# A minibinder against a bacterial BrnT family toxin

Target, a BrnT family toxin: MFEFDPNKSASNLEKHGIDFITAQQLWQDDYRLAVPAKTQGEERFALIAKLNQKVWTAVYTERGGNIRIISVRRAREKEEQLYEHYGI

Starting minibinder: MTAKEAVENYLREQGFEVIEDPDDLYEGSVVVDKALPSKSEEDGSLLYNINVEDETSLWEIYVDQETIEIVKVDRFLLL

Modelled complex:
Amino acid sequence: MFEFDPNKSASNLEKHGIDFITAQQLWQDDYRLAVPAKTQGEERFALIAKLNQKVWTAVYTERGGNIRIISVRRAREKEEQLYEHYGI
Amino acid sequence: MTAKEAVENYLREQGFEVIEDPDDLYEGSVVVDKALPSKSEEDGSLLYNINVEDETSLWEIYVDQETIEIVKVDRFLLL
């Protein structure tokens, strides 16, 4: 179901405080928002979701029925506002 | 010169300030992650993949391991 580069996951934990194993739980949030990222080539999506009382933004792509996680960080103010608008 | 330094120089030429802490991001600044080994999907050449974060975007930048040339820049505007 999920795939990722283990080296990117370790770097993400160091830089942002979450690895990609833990980040998979973001897809269990029933109020999660998936939005397309603006790009001219390869499709990327941002998932805005809550985990452990914090809102996170995960950048991912879909490939062959799998979710490939690329980066995860704390949601920024605009992203958190978007989540709260739809989550209420 | 390292792959990370090459990416930092490229971004400085674009007018960005390179900072270390993503919590400090502001308009016109970037954070450049460590270079991680990767392989080209087009021809199998050995690359570095470097994530770059600015206030609005994630970037994926690819650098040739042998020449230290940037060979691909993908920017993904978020929101």
């Amino acid at each position: 179901m999920f795939e990722f580069d283990p080296n990117k996951s370790a770097s993400n934990l160091e830089k942002h405080g979450i690895d990609f194993i833990t980040a998979q739980q973001l897809w269990q949030d029933d109020y999660r928002l998936a939005v397309p990222a603006k790009t001219q080539g390869e499709e990327r999506f941002a998932l805005i979701a809550k985990l452990n009382q914090k809102v996170w933004t995960a950048v991912y792509t879909e490939r062959g029925g799998n979710i490939r996680i690329i980066s995860v960080r704390r949601a920024r103010e605009k992203e958190e506002q978007l989540y709260e608008h739809y989550g209420i | 010169m390292t792959a990370k330094e090459a990416v930092e120089n490229y971004l400085r030429e674009q007018g960005f300030e390179v900072i270390e802490d993503p919590d400090d991001l502001y308009e016109g600044s970037v954070v450049v992650d460590k270079a991680l080994p990767s392989k080209s999907e087009e021809d199998g050449s050995l690359l570095y993949n470097i994530n770059v974060e600015d206030e609005t975007s994630l970037w994926e930048i690819y650098v040739d391991q042998e020449t230290i040339e940037i060979v691909k820049v993908d920017r993904f505007l978020l929101l």

All structures and binding effects described here are computed estimates that experiments would have to confirm.

## The binder's tail and central strands

Step 1 made the binder mutations Lys72→Arg + Leu79→Ile and was predicted to leave binding about the same. In the fourth strand, Lys72 had no stable partner, and arginine only grazed target Glu42. At the C-terminus, isoleucine rested against target Glu79 as leucine had, and also reached target Leu82. Both swaps conserved the side chain's character, and the starting design remained the reference.

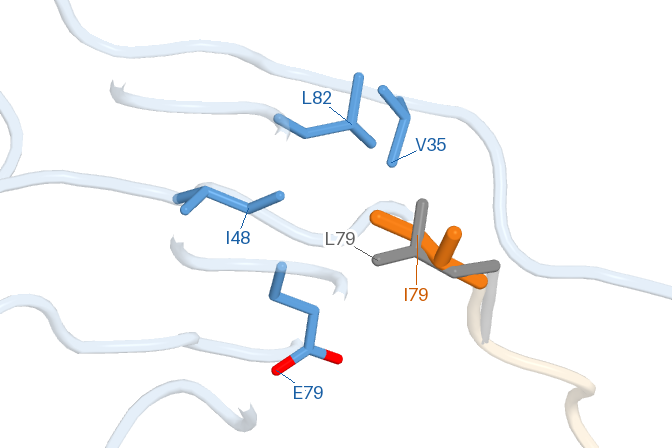
Leu79→Ile near target Glu79 and Leu82, with the old side chain in gray, the new one in orange and target residues in blue. Only one of the repeated predictions is pictured each time, with dashes for its possible hydrogen bonds; the description keeps to bonds found in a majority of the models.

In step 2, Asp33→Trp + Glu53→Gln was predicted to impair binding severely. The variant could not be placed reliably on the target. Asp33, in a loop, had lain against target Lys15, while Glu53, in the second strand, had hydrogen-bonded to target His16 and formed salt bridges with target Arg73 and Arg76. Glutamine has glutamate's shape without its charge, and tryptophan put a bulky ring where an acid had faced a lysine. Either could have been responsible.

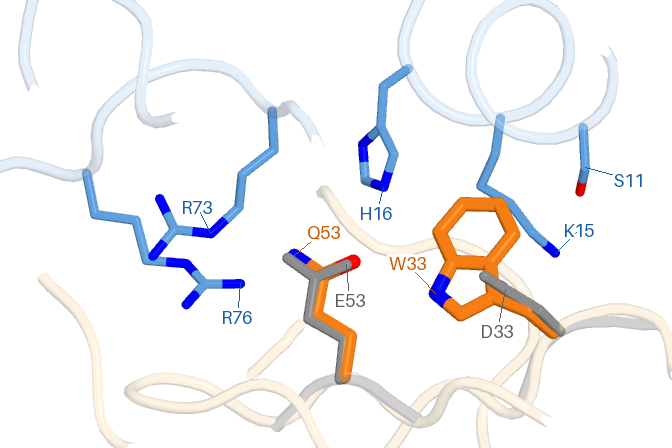
Glu53→Gln and Asp33→Trp laid onto the reference pose, near target Lys15, His16, Arg73 and Arg76.

Leu46→Asp + Leu58→Phe, step 3, made little difference to predicted binding. Position 46, in the second strand, made no lasting contact either way. In the third strand, Leu58 sat against target Val59 and Ser71, and the larger ring extended to target Ile70. That gain may have been offset elsewhere, since binder Pro22 left target Lys15, and binder Asn51 and Glu53 lost hydrogen bonds to target Lys8 and His16, respectively.

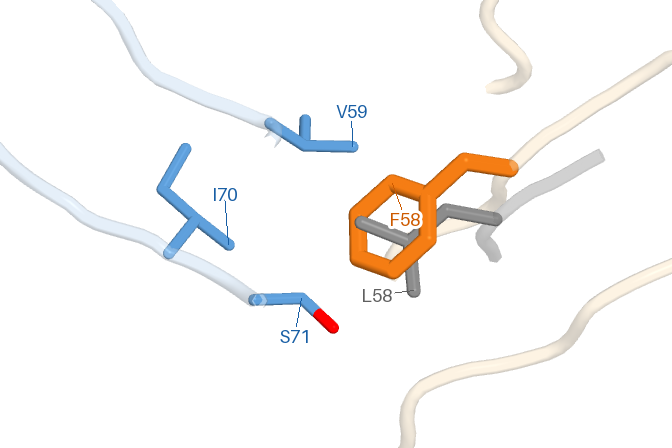
Leu58→Phe beside target Val59, Ile70 and Ser71.

Predicted binding was essentially unchanged by Leu77→Phe + Leu79→Ile in step 4. Leu77, in the fourth strand, made a main-chain hydrogen bond with the backbone of target Lys38 and also leaned on that residue. Phenylalanine kept only the bond, suggesting that the side-chain contact was dispensable. Ile79 again met target Glu79.

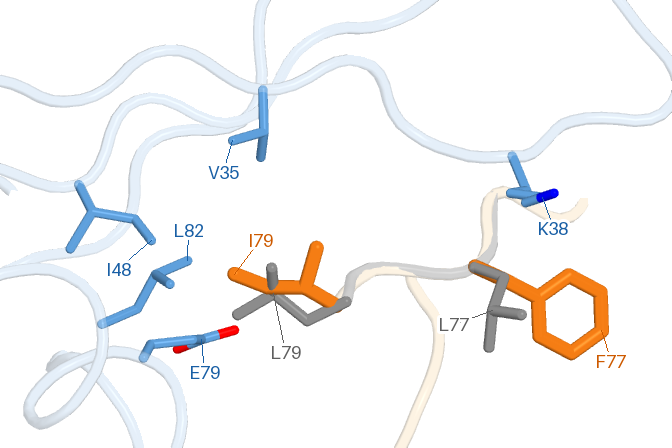
Leu79→Ile and Leu77→Phe, with target Lys38, Glu79 and Leu82 among the residues drawn.

Step 5, Asp33→Lys + Leu77→Ile, was predicted to impair binding sharply. No dependable model of the complex emerged. Lysine at 33 would bring a positive charge up to target Lys15, making repulsion a plausible cause, though branching next to the backbone at 77 might also have disturbed the bond to target Lys38.

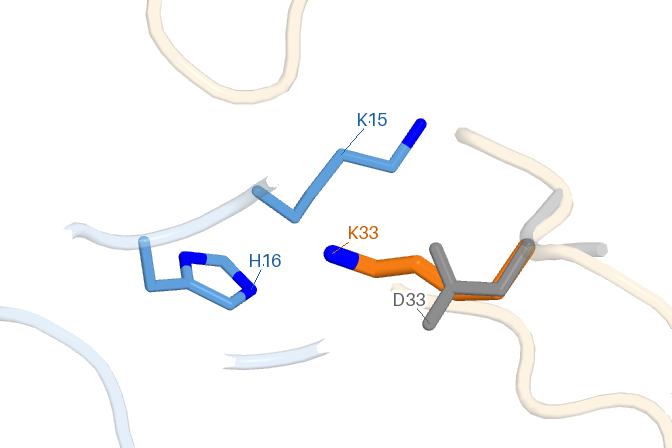
Asp33→Lys laid onto the reference pose, beside target Lys15 and His16.

With Glu53→Ser + Leu79→Met, step 6 was predicted to impair binding greatly. The binder's position again became uncertain. Serine is too short and lacks the charge to replace glutamate between target His16, Arg73 and Arg76. Methionine was a milder change at a terminus that had tolerated isoleucine, so I suspected position 53, although the pair could not be separated.

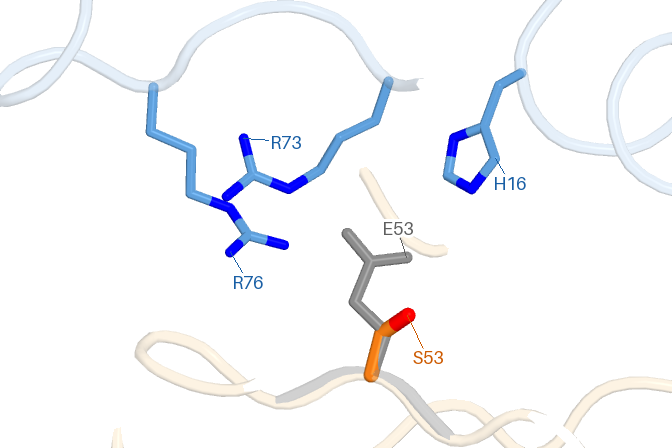
Glu53→Ser laid onto the reference pose, facing target His16, Arg73 and Arg76.

## The loop at target Arg76 and the fourth strand

Step 7 tried Glu55→Gln alone, with no appreciable effect on predicted binding. This loop residue hydrogen-bonded to target Arg76 through its backbone, which glutamine did equally well, so its charge seemed unnecessary. The salt bridge from binder Lys34 to target Glu14 also lapsed without evident cost. The starting design was still the reference.

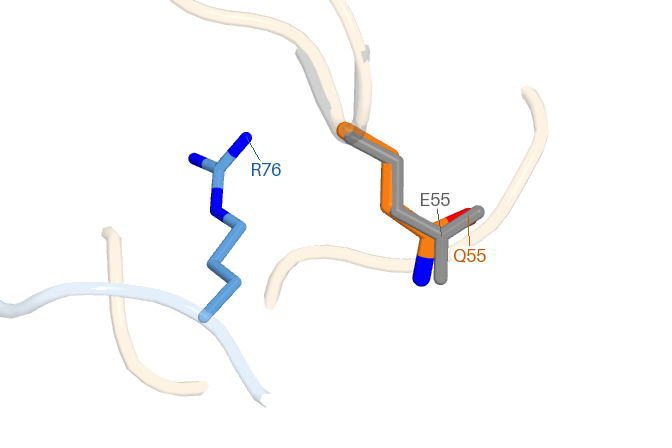
Glu55→Gln next to target Arg76.

Phe76→Tyr + Leu78→Ile, in step 8, was predicted to improve binding greatly and became the new reference. Tyrosine kept the ring's position in the fourth strand, against target Thr39 and Arg44, while adding a hydroxyl suited to those polar surroundings. In the tail, Leu78 had touched target Val59, whereas isoleucine met target Ala46. Binder Arg75 also gained a backbone hydrogen bond to target Thr39. The strand may have been better seated as a whole, but neither mutation could be credited alone.

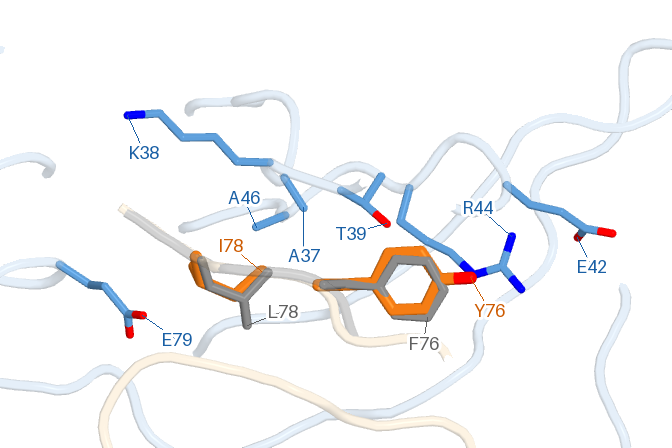
Phe76→Tyr and Leu78→Ile among target residues including Thr39, Glu42, Arg44 and Ala46.

In step 9, Glu55→Met was predicted to improve binding, and it too was carried forward. The backbone bond to target Arg76 persisted, while binder Glu53 lost some close contact with that arginine but kept its salt bridge. These changes did not explain the gain. Since glutamine had been neutral, removing the charge was probably not enough, and methionine's nonpolar chain may have suited the aliphatic stem of the arginine.

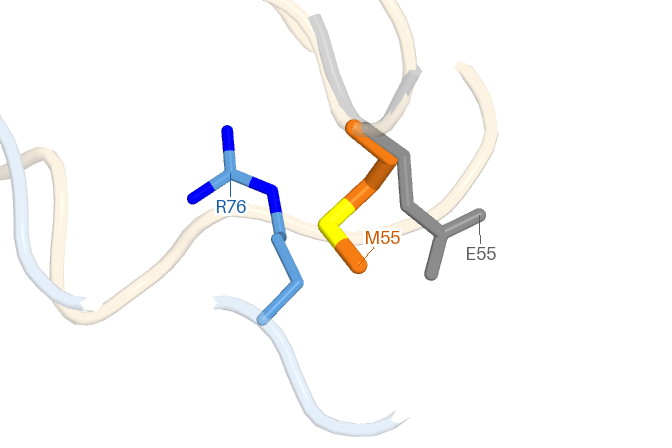
Glu55→Met next to target Arg76.

Step 10 combined Glu53→Ala + Tyr76→Phe and was predicted to impair binding severely. The complex could no longer be modelled with confidence. Phenylalanine lacks the hydroxyl of Tyr76, which in this reference hydrogen-bonded to the backbone of target Glu42. Yet the starting design had docked with phenylalanine there, so the likelier cause was alanine, which could make none of the polar contacts of Glu53.

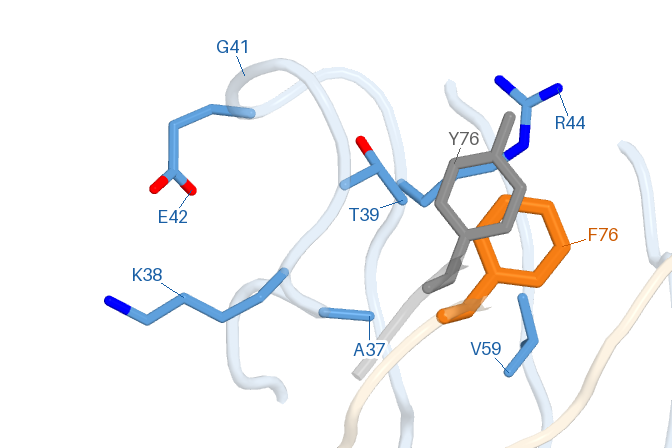
Tyr76→Phe, with target Thr39, Glu42 and Arg44 among the residues drawn.

On its own, Asp54→Gln was predicted to impair binding in step 11. This loop position kept its backbone hydrogen bond to target Arg76, but its neighbor, binder Glu53, lost the salt bridge to target Arg73. Aspartate may have helped to shape the turn that presented Glu53, or added useful negative charge near the arginines.

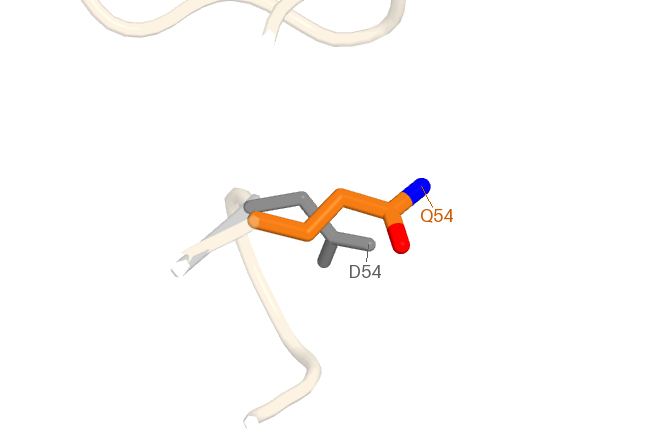
Asp54→Gln, with no target residue close enough to be drawn.

## Around target Lys15 and Lys8

Step 12, Pro22→Asp, was predicted to impair binding. The loop proline had nestled against target Lys15 and His16. Aspartate instead formed a salt bridge with that lysine, as did binder Asp33, and binder Glu60 gained contacts with target Lys8 and Ile70. However, binder Val31 left target Lys15, and hydrogen bonds were lost from binder Asn51 to the backbone of target Ile70 and from binder Arg75 to target Thr39. Exposed salt bridges often yield little, and these apparently did not repay the loss of proline's fit and rigidity.

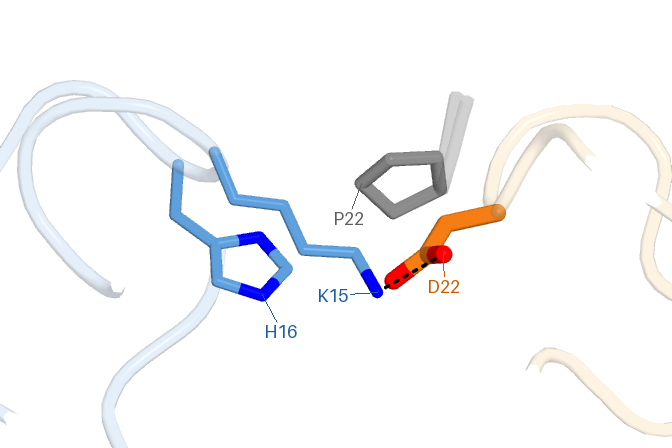
Pro22→Asp beside target Lys15 and His16.

A large impairment of binding was predicted for Glu60→Asp + Leu77→Ser in step 13. In the third strand, Glu60 had formed a salt bridge with target Arg44, whereas the shorter aspartate paired with target Lys8. Ser77 retained the backbone bond to target Lys38 without leucine's side-chain contact, and the bonds from binder Asn51 and Arg75 disappeared again. Because Phe77 had shed the same contact harmlessly, the acid's shorter reach or serine's weaker preference for strands seemed better explanations.

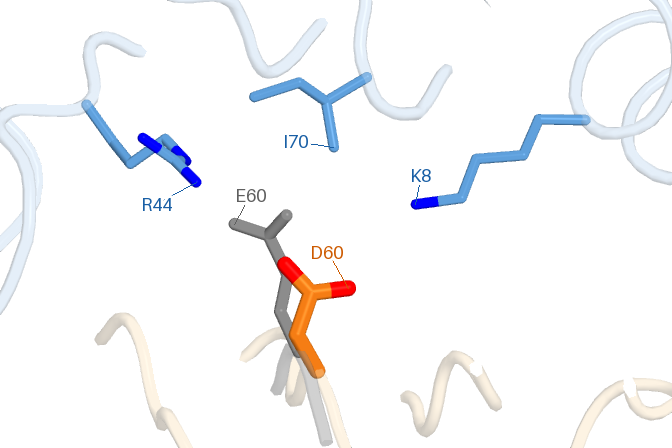
Glu60→Asp among target Lys8, Arg44 and Ile70.

Asn49→Gln + Leu77→Met, step 14, was predicted to improve binding and became the reference. In the second strand, the longer amide kept the hydrogen bond to target Lys8. Methionine preserved the backbone bond to target Lys38, though not the side-chain contact. Binder Tyr76 now also lay against target Glu42, while binder Asn51 lost its bond to target Ile70, which therefore seemed expendable. The closer fit of the tyrosine may have helped, but the contacts did not show which mutation mattered.

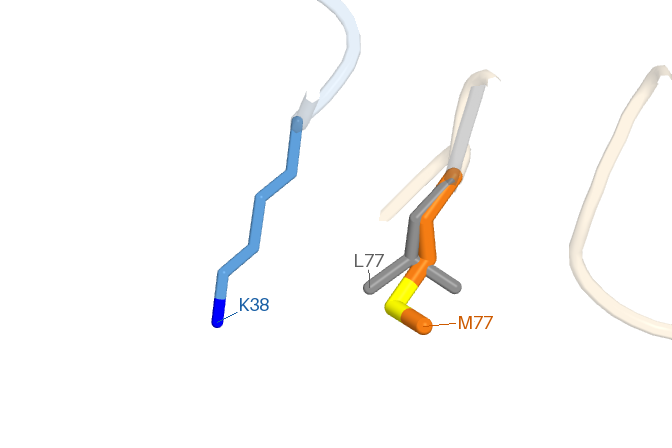
Leu77→Met beside target Lys38.

## The target's arginines and His16

In step 15, Asp54→Lys + Tyr76→Leu was predicted to impair binding drastically. No convincing arrangement of the two proteins was found. Lysine reversed the charge in the loop facing target Arg76, at a position where even glutamine had been costly. Leucine removed both the ring that had covered target Thr39, Glu42 and Arg44 and the hydroxyl available to the Glu42 backbone. Both mutations probably contributed.

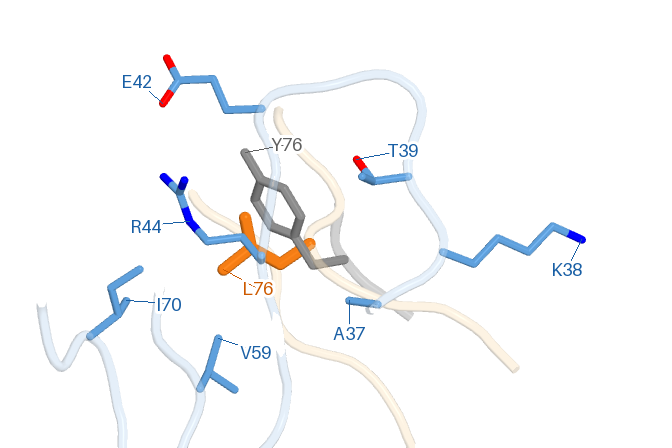
Tyr76→Leu laid onto the reference pose, near target Thr39, Glu42 and Arg44.

Leu58→Asn + Lys72→Gln was predicted to impair binding substantially in step 16. Position 72 stayed out of steady contact. Asn58 still touched target Val59 and made hydrogen bonds to target Ser71 and Arg73, but binder Tyr76 lost its hold on target Glu42. Binder Glu20 gained a backbone bond to target Lys15, while binder Lys4 came unfavorably close to that same positive charge. Given that phenylalanine had been tolerated at 58, the site probably needed nonpolar bulk, and the new hydrogen bonds may not have covered the cost of burying an amide.

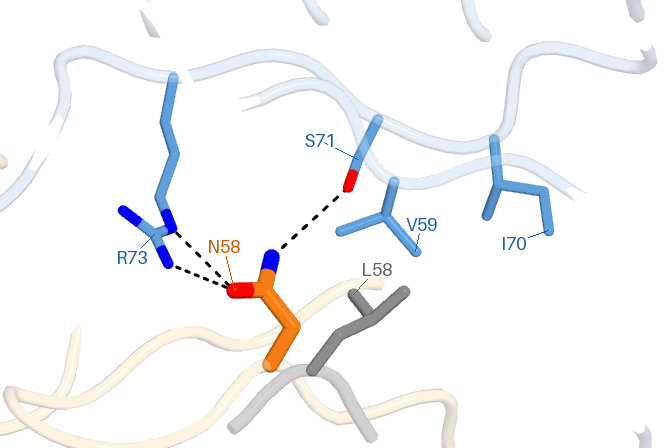
Leu58→Asn with target Val59, Ile70, Ser71 and Arg73.

Step 17, Pro22→Gln + Leu25→Pro, was predicted to impair binding heavily. Glutamine gave up proline's contacts with target Lys15 and His16 and found no replacement. Farther along the loop, Pro25 settled against target Arg76, which leucine had only brushed. Binder Val31, Leu36 and Leu58 meanwhile lost contact with target Lys15, Asn7 and Ser71, respectively. Removing one proline and introducing another may have reshaped the loop and shifted the binder.

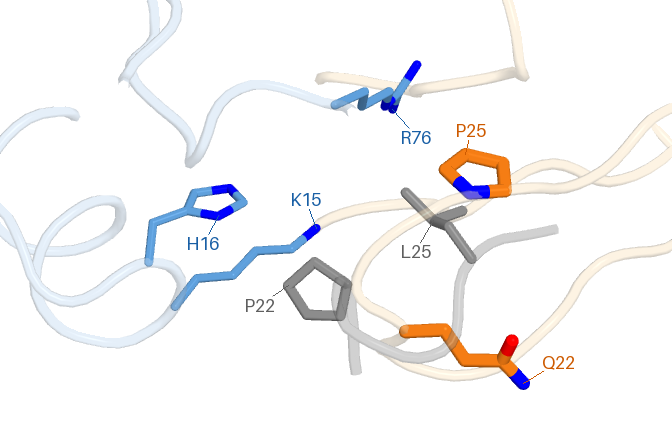
Pro22→Gln and Leu25→Pro, with target Lys15, His16 and Arg76.

For Pro22→Lys + Glu53→Lys, step 18, the prediction was again severely impaired binding. The variant had no well-defined place on the target. One lysine replaced the proline beside target Lys15 and His16, and the other replaced the acid that had bridged target Arg73 and Arg76. Repulsion at both basic patches was the natural inference.

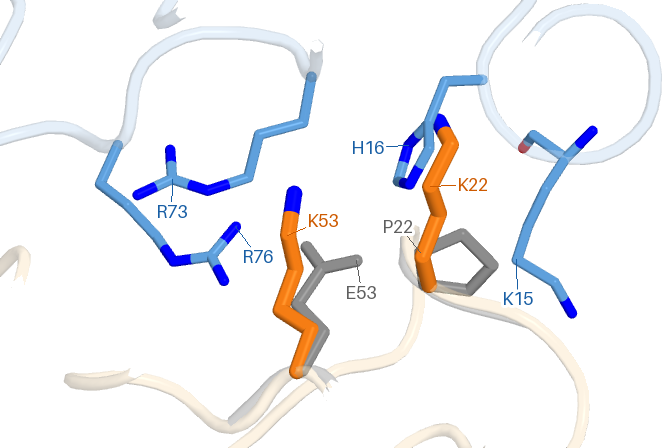
Glu53→Lys and Pro22→Lys laid onto the reference pose, near target Lys15, His16, Arg73 and Arg76.

## The interface as a whole

The best design was the reference from step 14, carrying Asn49→Gln + Glu55→Met + Phe76→Tyr + Leu77→Met + Leu78→Ile. It was predicted to bind far better than the start, with a confidently modelled interface. In that model, Met55 lay against target Arg76, Ile78 against target Ala37 and Ala46, and Leu79 against target Lys78, Glu79 and Leu82.

Final sequence: MTAKEAVENYLREQGFEVIEDPDDLYEGSVVVDKALPSKSEEDGSLLYQINVEDMTSLWEIYVDQETIEIVKVDRYMIL

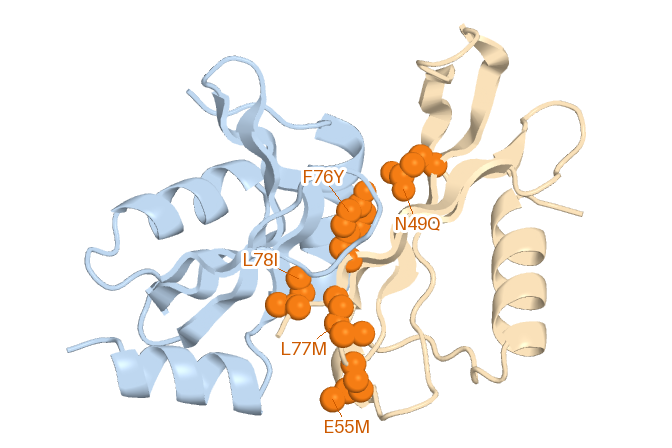
The final complex, with the target in pale blue, the binder in pale orange and side chains that differ from the start as orange spheres.

The predictions favored a binder that met this target's basic surface with well-placed acids: Glu53 at target His16, Arg73 and Arg76, Asp54 beside it, Glu60 reaching target Arg44, and Asp33 near target Lys15. Every variant lacking Glu53 lost its reliable pose, although each carried a second mutation. Acids were not favored everywhere, since proline did better than aspartate at 22, and methionine better than glutamate at 55.

They also favored a large nonpolar side chain at 58 against target Val59, an amide at 49 for target Lys8, and an aromatic ring at 76 over target Thr39 and Arg44, best as tyrosine together with Ile78. Position 77 bonded to target Lys38 through its backbone and accepted leucine, phenylalanine or methionine. The mutations to avoid were those that put lysines opposite the basic patches, removed or shortened the key acids, or traded the snug nonpolar contacts at 22 and 58 for polar ones.